# Fitting an antibody to the loops and helices of PurS

How can one binder cover exposed hydrophobic side chains while also satisfying the charges and backbone polar groups beside them? This site on bacterial PurS, a subunit of phosphoribosylformylglycinamidine synthase, presents all three on a surface made mostly of loops and helices. The binder is an antibody Fv. All structures and outcomes here come from computed predictions, not from measurements.

Target sequence: MIVAVNVHLKKGVLDPQGKAVHHALETLGFKDVDGVRVGKQILLDINTDDKEKAIEIAKKAADELLANPVIENYEIEVK

Starting Fv: VH: QVQLVQSGAEVKKPGASVKVSCKAFGYTNEVLVIHWVRQAPGQGLEWVGWIILQDGQINYAQKFQGRVTMTRDTSISTAYMELSRLRSDDTAVYYCARGPGGRGGFGIWGQGTMVTVSS VL: DIQMTQSPSSVSASVGDRVTIACRASESIGLRLNWYQQRPGKAPQLLIYAARILQSGVPSRFSGSGSGTDFTLTINSLQPEDFATYYCQQDRGTTFTFGGGTKLEIK

The prefixes H: and L: mark the antibody's heavy and light chains, each numbered sequentially, and unprefixed residues belong to PurS. Each mutant is made from and compared with the parent sequence, meaning the best design so far.

## CDR-H1 and CDR-L3 at the hydrophobic patch

Problem: What does H:V31F, which puts an aromatic ring in CDR-H1, do to the design?

Solution: The mutant is strongly disfavored by the calculation. H:Val31 rests against Leu9, Val13 and Ile71, whereas the phenylalanine mutant cannot be placed reliably. The ring is probably too large for this hydrophobic cluster.

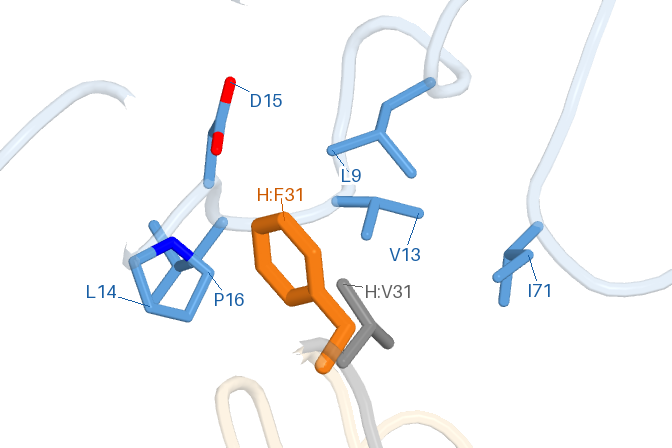
H:V31F is overlaid on the parent's pose, with the old side chain gray, the new one orange, and target residues including Leu9, Val13 and Ile71 blue. Throughout, dashed lines are the polar contacts of just the one model drawn; the discussion ignores those that don't recur across predictions.

Problem: How does L:F96M, a flexible side chain in place of a CDR-L3 ring, compare?

Solution: It is predicted to be tolerated, but is not kept. L:Phe96 packs against Val70, which methionine only grazes. Meanwhile the H:Pro100 backbone gains a hydrogen bond to Asn68, possibly offsetting the lighter packing.

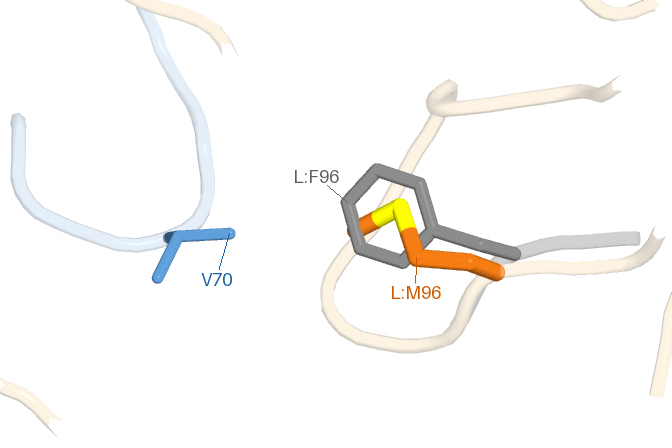
L:F96M is shown beside Val70.

Problem: What follows when H:V31S makes this CDR-H1 position small and polar?

Solution: The mutant is inferior by the score. No dependable pose emerges, so serine's contacts are unknown. A plausible reading is that it offers too little nonpolar surface to replace valine against Leu9, Val13 and Ile71.

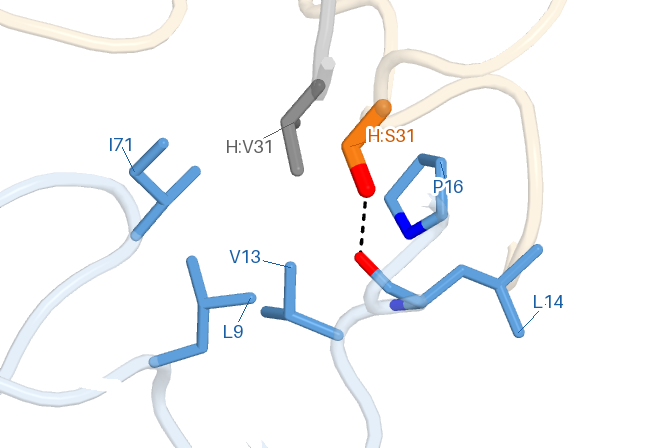
H:V31S is shown with Leu9, Val13, Leu14, Pro16 and Ile71.

## CDR-L1 and CDR-H3 near Glu64 and Asn68

Problem: L:G30S adds a hydroxyl group to CDR-L1. What is the effect?

Solution: The score is essentially unchanged, and the parent sequence stays. Glycine hardly reaches Glu64, while serine packs against it and forms a hydrogen bond, and L:Leu31 also meets Glu64. However, L:Arg32 loses its Ala62 backbone hydrogen bond and its Leu65 packing, so gains and losses may cancel.

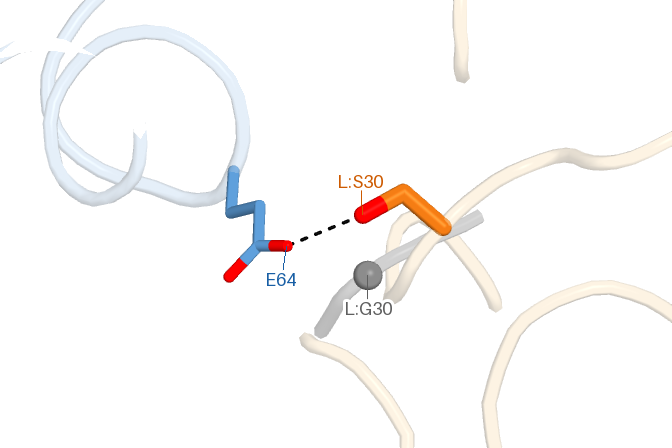
L:G30S is shown beside Glu64.

Problem: How does CDR-H3 respond to the added bulk of H:G101F?

Solution: The mutation is predicted to be tolerated, without earning a place. A glancing contact with Asn68 becomes an equally faint one with Lys40. The H:Pro100 backbone bonds to Asn68, and L:Leu31 gains packing and a backbone hydrogen bond with Glu64, but L:Arg32 releases Ala62. The ring itself appears to find little to cover.

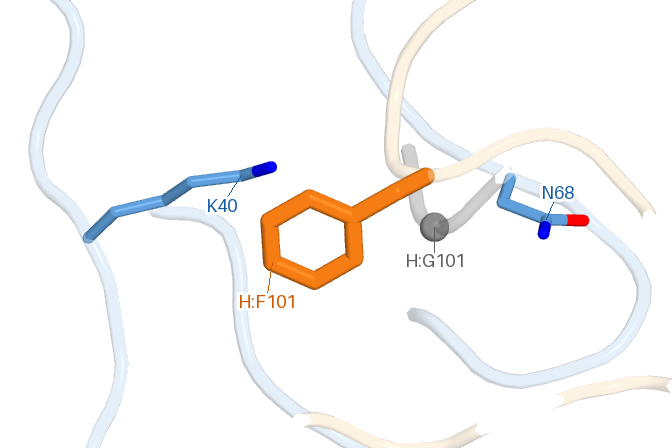
H:G101F is shown with Lys40 and Asn68.

Problem: What happens when L:R32Y exchanges a CDR-L1 arginine for tyrosine?

Solution: The exchange is predicted to be severely damaging. L:Arg32 hydrogen-bonds to the backbone of Ala62, Asp63, Glu64 and Ala67, and lies against Glu64 and Leu65. The tyrosine mutant has no trustworthy pose. Arginine's charged, branched tip suits the carbonyls exposed at a helix end, a role that a lone hydroxyl probably cannot fill.

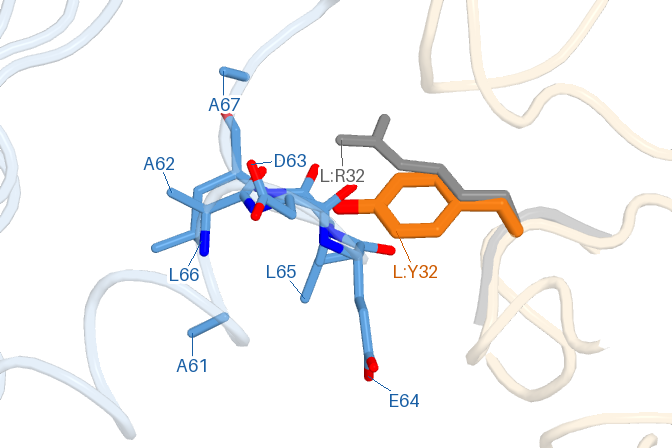
L:R32Y is overlaid on the parent's pose beside the target stretch from Ala61 to Ala67.

## The surface from Glu64 to Val70

Problem: H:W50F trades one aromatic residue for another in CDR-H2. How does it rank?

Solution: It is disfavored by the calculation. H:Trp50 lies against Val70, and the mutant's placement is uncertain. The smaller ring may cover the valine less well or give neighboring loops less support.

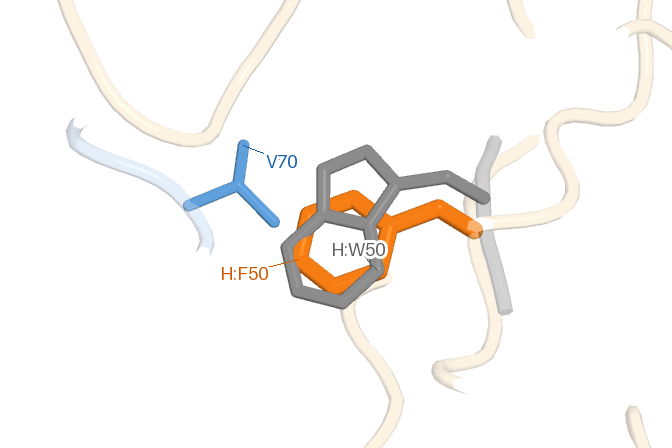
H:W50F is shown beside Val70.

Problem: What comes of H:G104P, which restricts the backbone of CDR-H3?

Solution: This mutant is superior by the score and becomes the parent sequence. Glycine has no consistent target contact, whereas proline packs against Leu65. L:Leu31 also meets Glu64, although L:Arg32 gives up its Ala62 hydrogen bond and Leu65 contact. Proline plausibly helps by covering the leucine while steadying the loop.

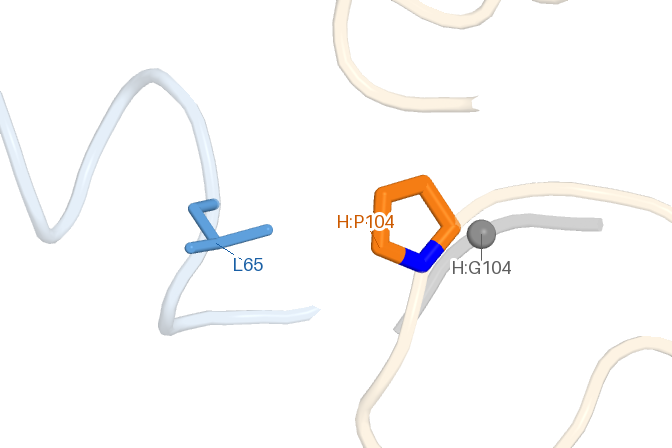
H:G104P is shown beside Leu65.

Problem: With H:Pro104 in place, how does L:G30S fare?

Solution: It is now inferior by the score. Serine again replaces glycine's faint touch on Glu64 with packing and a hydrogen bond, so the contacts do not explain the decline. An extra hydrogen bond is no guarantee of improvement, and a mutation's effect can depend on its background.

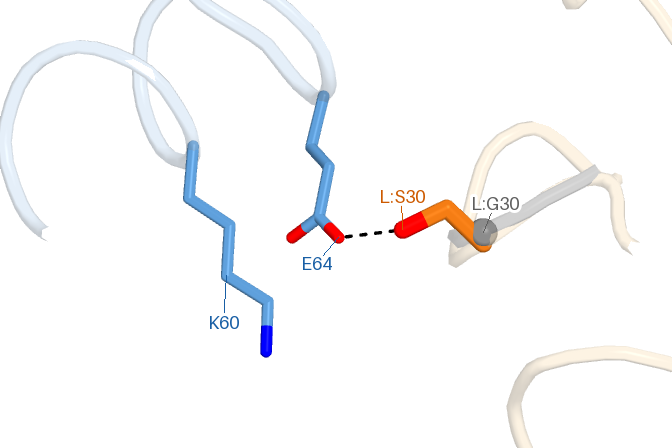
L:G30S is shown with Lys60 and Glu64.

Problem: H:G99R introduces a long, charged side chain into CDR-H3. What results?

Solution: The calculation favors it, and it is carried forward. Where glycine makes no lasting contact, arginine lies against Asn68 and hydrogen-bonds to it. Its reach probably lets the loop engage this polar residue beside the hydrophobic patch.

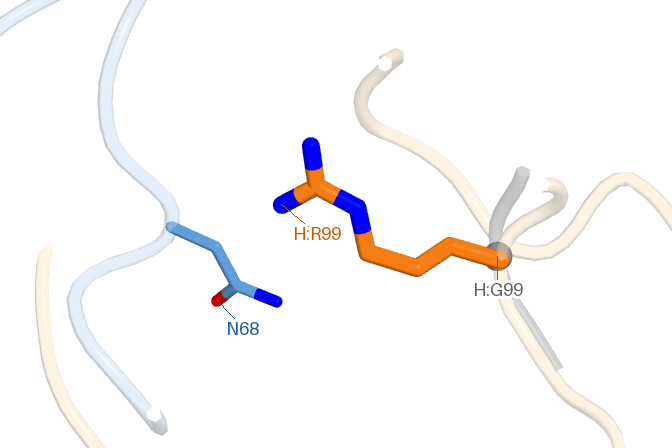
H:G99R is shown beside Asn68.

Problem: What does a negative charge in CDR-L3, from L:G93E, change?

Solution: The calculation is indifferent, so glycine stays. Both residues merely brush Pro69 and Val70, whose nonpolar side chains offer a carboxylate no obvious partner.

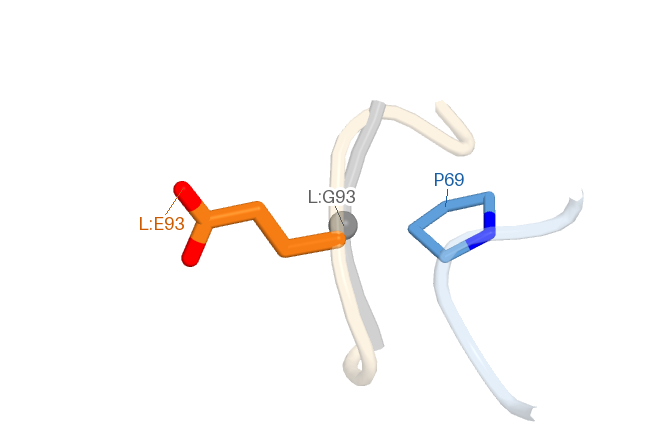
L:G93E is shown beside Pro69.

## CDR-H2 along Gly12 to Leu14

Problem: H:D55V places a hydrophobic residue next to Leu14. How is it judged?

Solution: The mutant is far inferior by the score. In the current parent sequence, H:Asp55 packs against Leu14 and hydrogen-bonds to its backbone. Valine contacts both Val13 and Leu14 but cannot make that bond, and the bond from H:Gln57 to the Gly12 backbone also disappears. Pairing with this loop's backbone seems to matter more than covering its side chains.

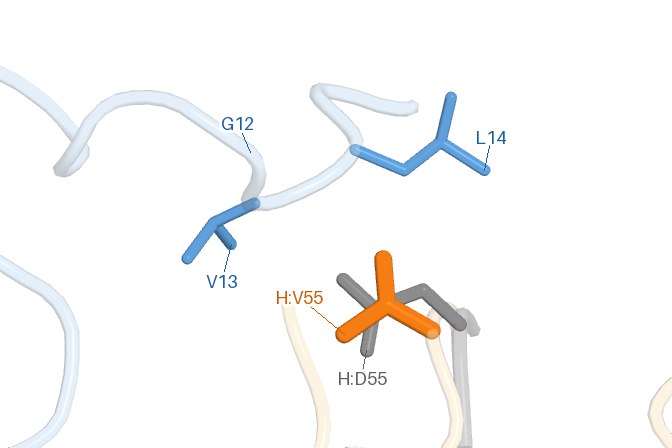
H:D55V is shown with Gly12, Val13 and Leu14.

## CDR-L1 and CDR-L2

Problem: What is the effect of L:G30R, at the position where serine has been tried?

Solution: Arginine is predicted to be advantageous and joins the parent sequence. Glycine's marginal contact gives way to packing and a salt bridge with Glu64. The L:Leu31 backbone also bonds to Glu64, while L:Arg32 loses its bond to the Ala67 backbone. Since serine contacts the same glutamate without benefit, charge and reach are the likely difference.

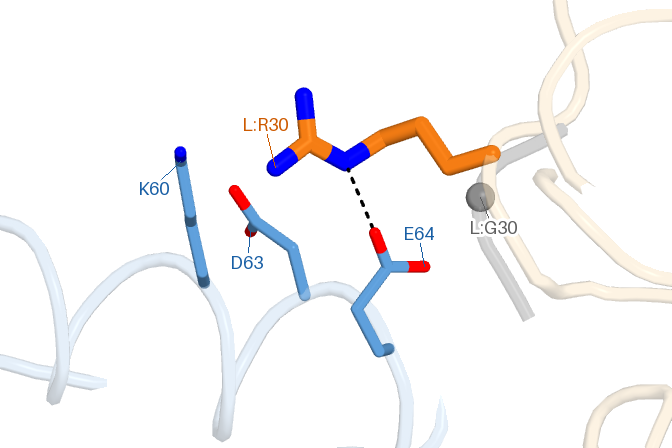
L:G30R is shown with Lys60, Asp63 and Glu64.

Problem: Next door, L:L31F replaces leucine with a ring. How does this mutant do?

Solution: The calculation disfavors it. Both residues pack against Glu64 and hydrogen-bond to it through their own backbone, so the contacts leave the loss unexplained.

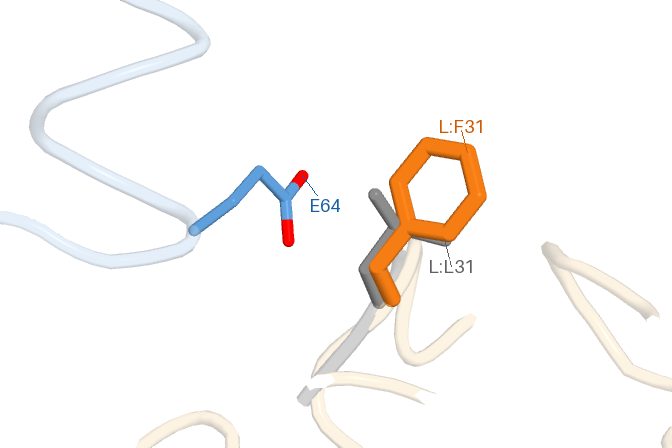
L:L31F is shown beside Glu64.

Problem: L:R52K swaps one basic residue for another in CDR-L2. What follows?

Solution: The swap is predicted to be tolerated and is not adopted. Neither side chain holds a steady contact with PurS, consistent with a position outside the interface.

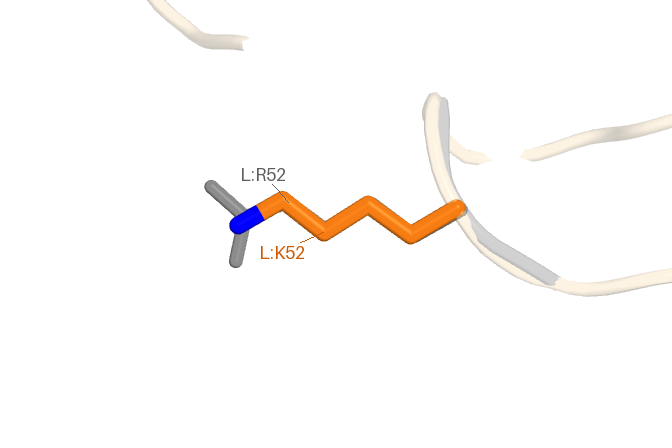
L:R52K is shown with no target residue near enough to draw.

## The heavy chain around Val70 and Ile71

Problem: How does H:W50F compare on a parent sequence carrying H:G99R + H:G104P + L:G30R?

Solution: Here it is predicted to be severely damaging. Phenylalanine packs against Val70, as tryptophan does, so a lost partner cannot account for the drop. Its poor showing in both backgrounds suggests that the size or shape of the indole matters.

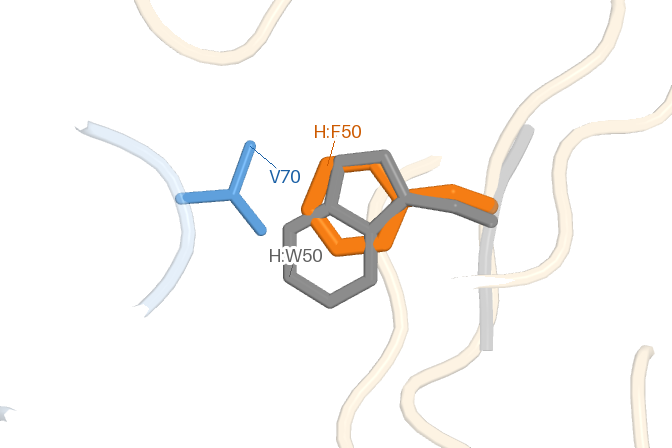
H:W50F is shown next to Val70.

Problem: H:V31I lengthens the CDR-H1 valine by one carbon. What does that do?

Solution: The mutant is inferior by the score, and valine stays. Both residues contact Leu9, Val13, Pro16 and Ile71, so the partners alone give no reason. Together with the phenylalanine and serine results, this suggests a snug nonpolar space that valine already fills.

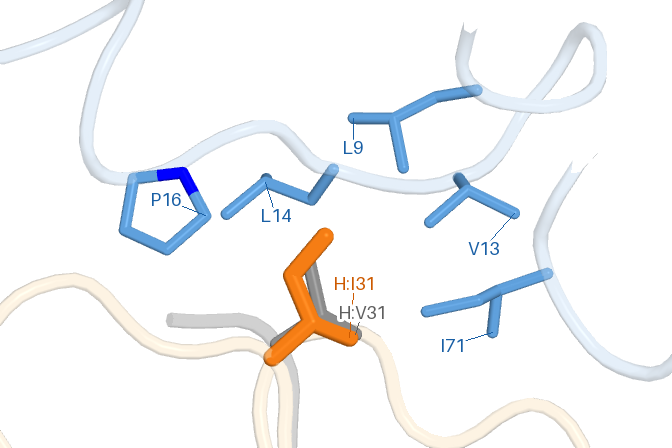
H:V31I is shown with Leu9, Val13, Leu14, Pro16 and Ile71.

## The whole interface

The best design overall carries H:G99R + H:G104P + L:G30R. It is far superior to the starting Fv by the score, and its interface is predicted with confidence.

Final Fv: VH: QVQLVQSGAEVKKPGASVKVSCKAFGYTNEVLVIHWVRQAPGQGLEWVGWIILQDGQINYAQKFQGRVTMTRDTSISTAYMELSRLRSDDTAVYYCARRPGGRPGFGIWGQGTMVTVSS VL: DIQMTQSPSSVSASVGDRVTIACRASESIRLRLNWYQQRPGKAPQLLIYAARILQSGVPSRFSGSGSGTDFTLTINSLQPEDFATYYCQQDRGTTFTFGGGTKLEIK

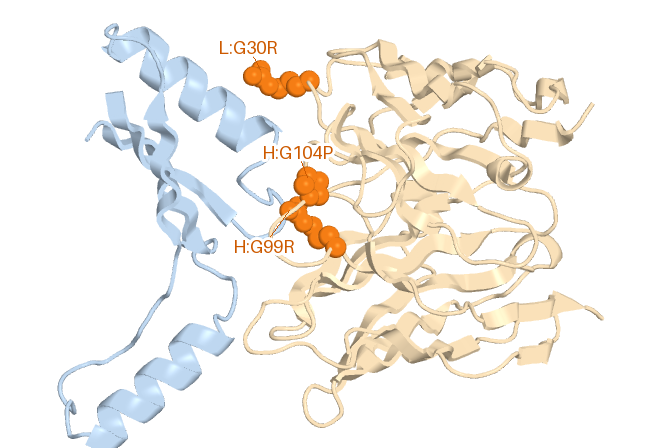
The final complex shows PurS in pale blue and the Fv in pale orange, with the side chains from H:G99R + H:G104P + L:G30R as orange spheres.

On the hydrophobic patch, the predictions favor closely fitted nonpolar side chains. H:Val31 sits among Leu9, Val13, Pro16 and Ile71, and H:Trp50 covers Val70. H:Val33 and L:Phe96 add packing on Val70, as H:Ile52 does on Ile71, and methionine is tolerated in place of L:Phe96.

Where the target exposes backbone, they favor hydrogen-bonding partners. H:Asp55 pairs with Leu14, H:Gln57 with Gly12, and L:Arg32 with the helix end, where it retains the bond to Glu64 in the final model.

Around that helix end, they favor side chains matched to their neighbors in place of glycine: positive L:Arg30 for Glu64, compact and nonpolar H:Pro104 for Leu65, and long H:Arg99 for Asn68. The final model keeps the Asn68 packing but not the hydrogen bond, so that bond may not be the source of the benefit.

The predictions argue most strongly against a ring in place of H:Val31 or L:Arg32, a smaller ring in place of H:Trp50, and valine in place of H:Asp55. They also disfavor serine or isoleucine for H:Val31, phenylalanine for L:Leu31 and, once H:Pro104 is present, serine at L:30. Overall, they favor a binder that fits the hydrophobic patch closely, satisfies the exposed backbone and meets Glu64 with a positive charge.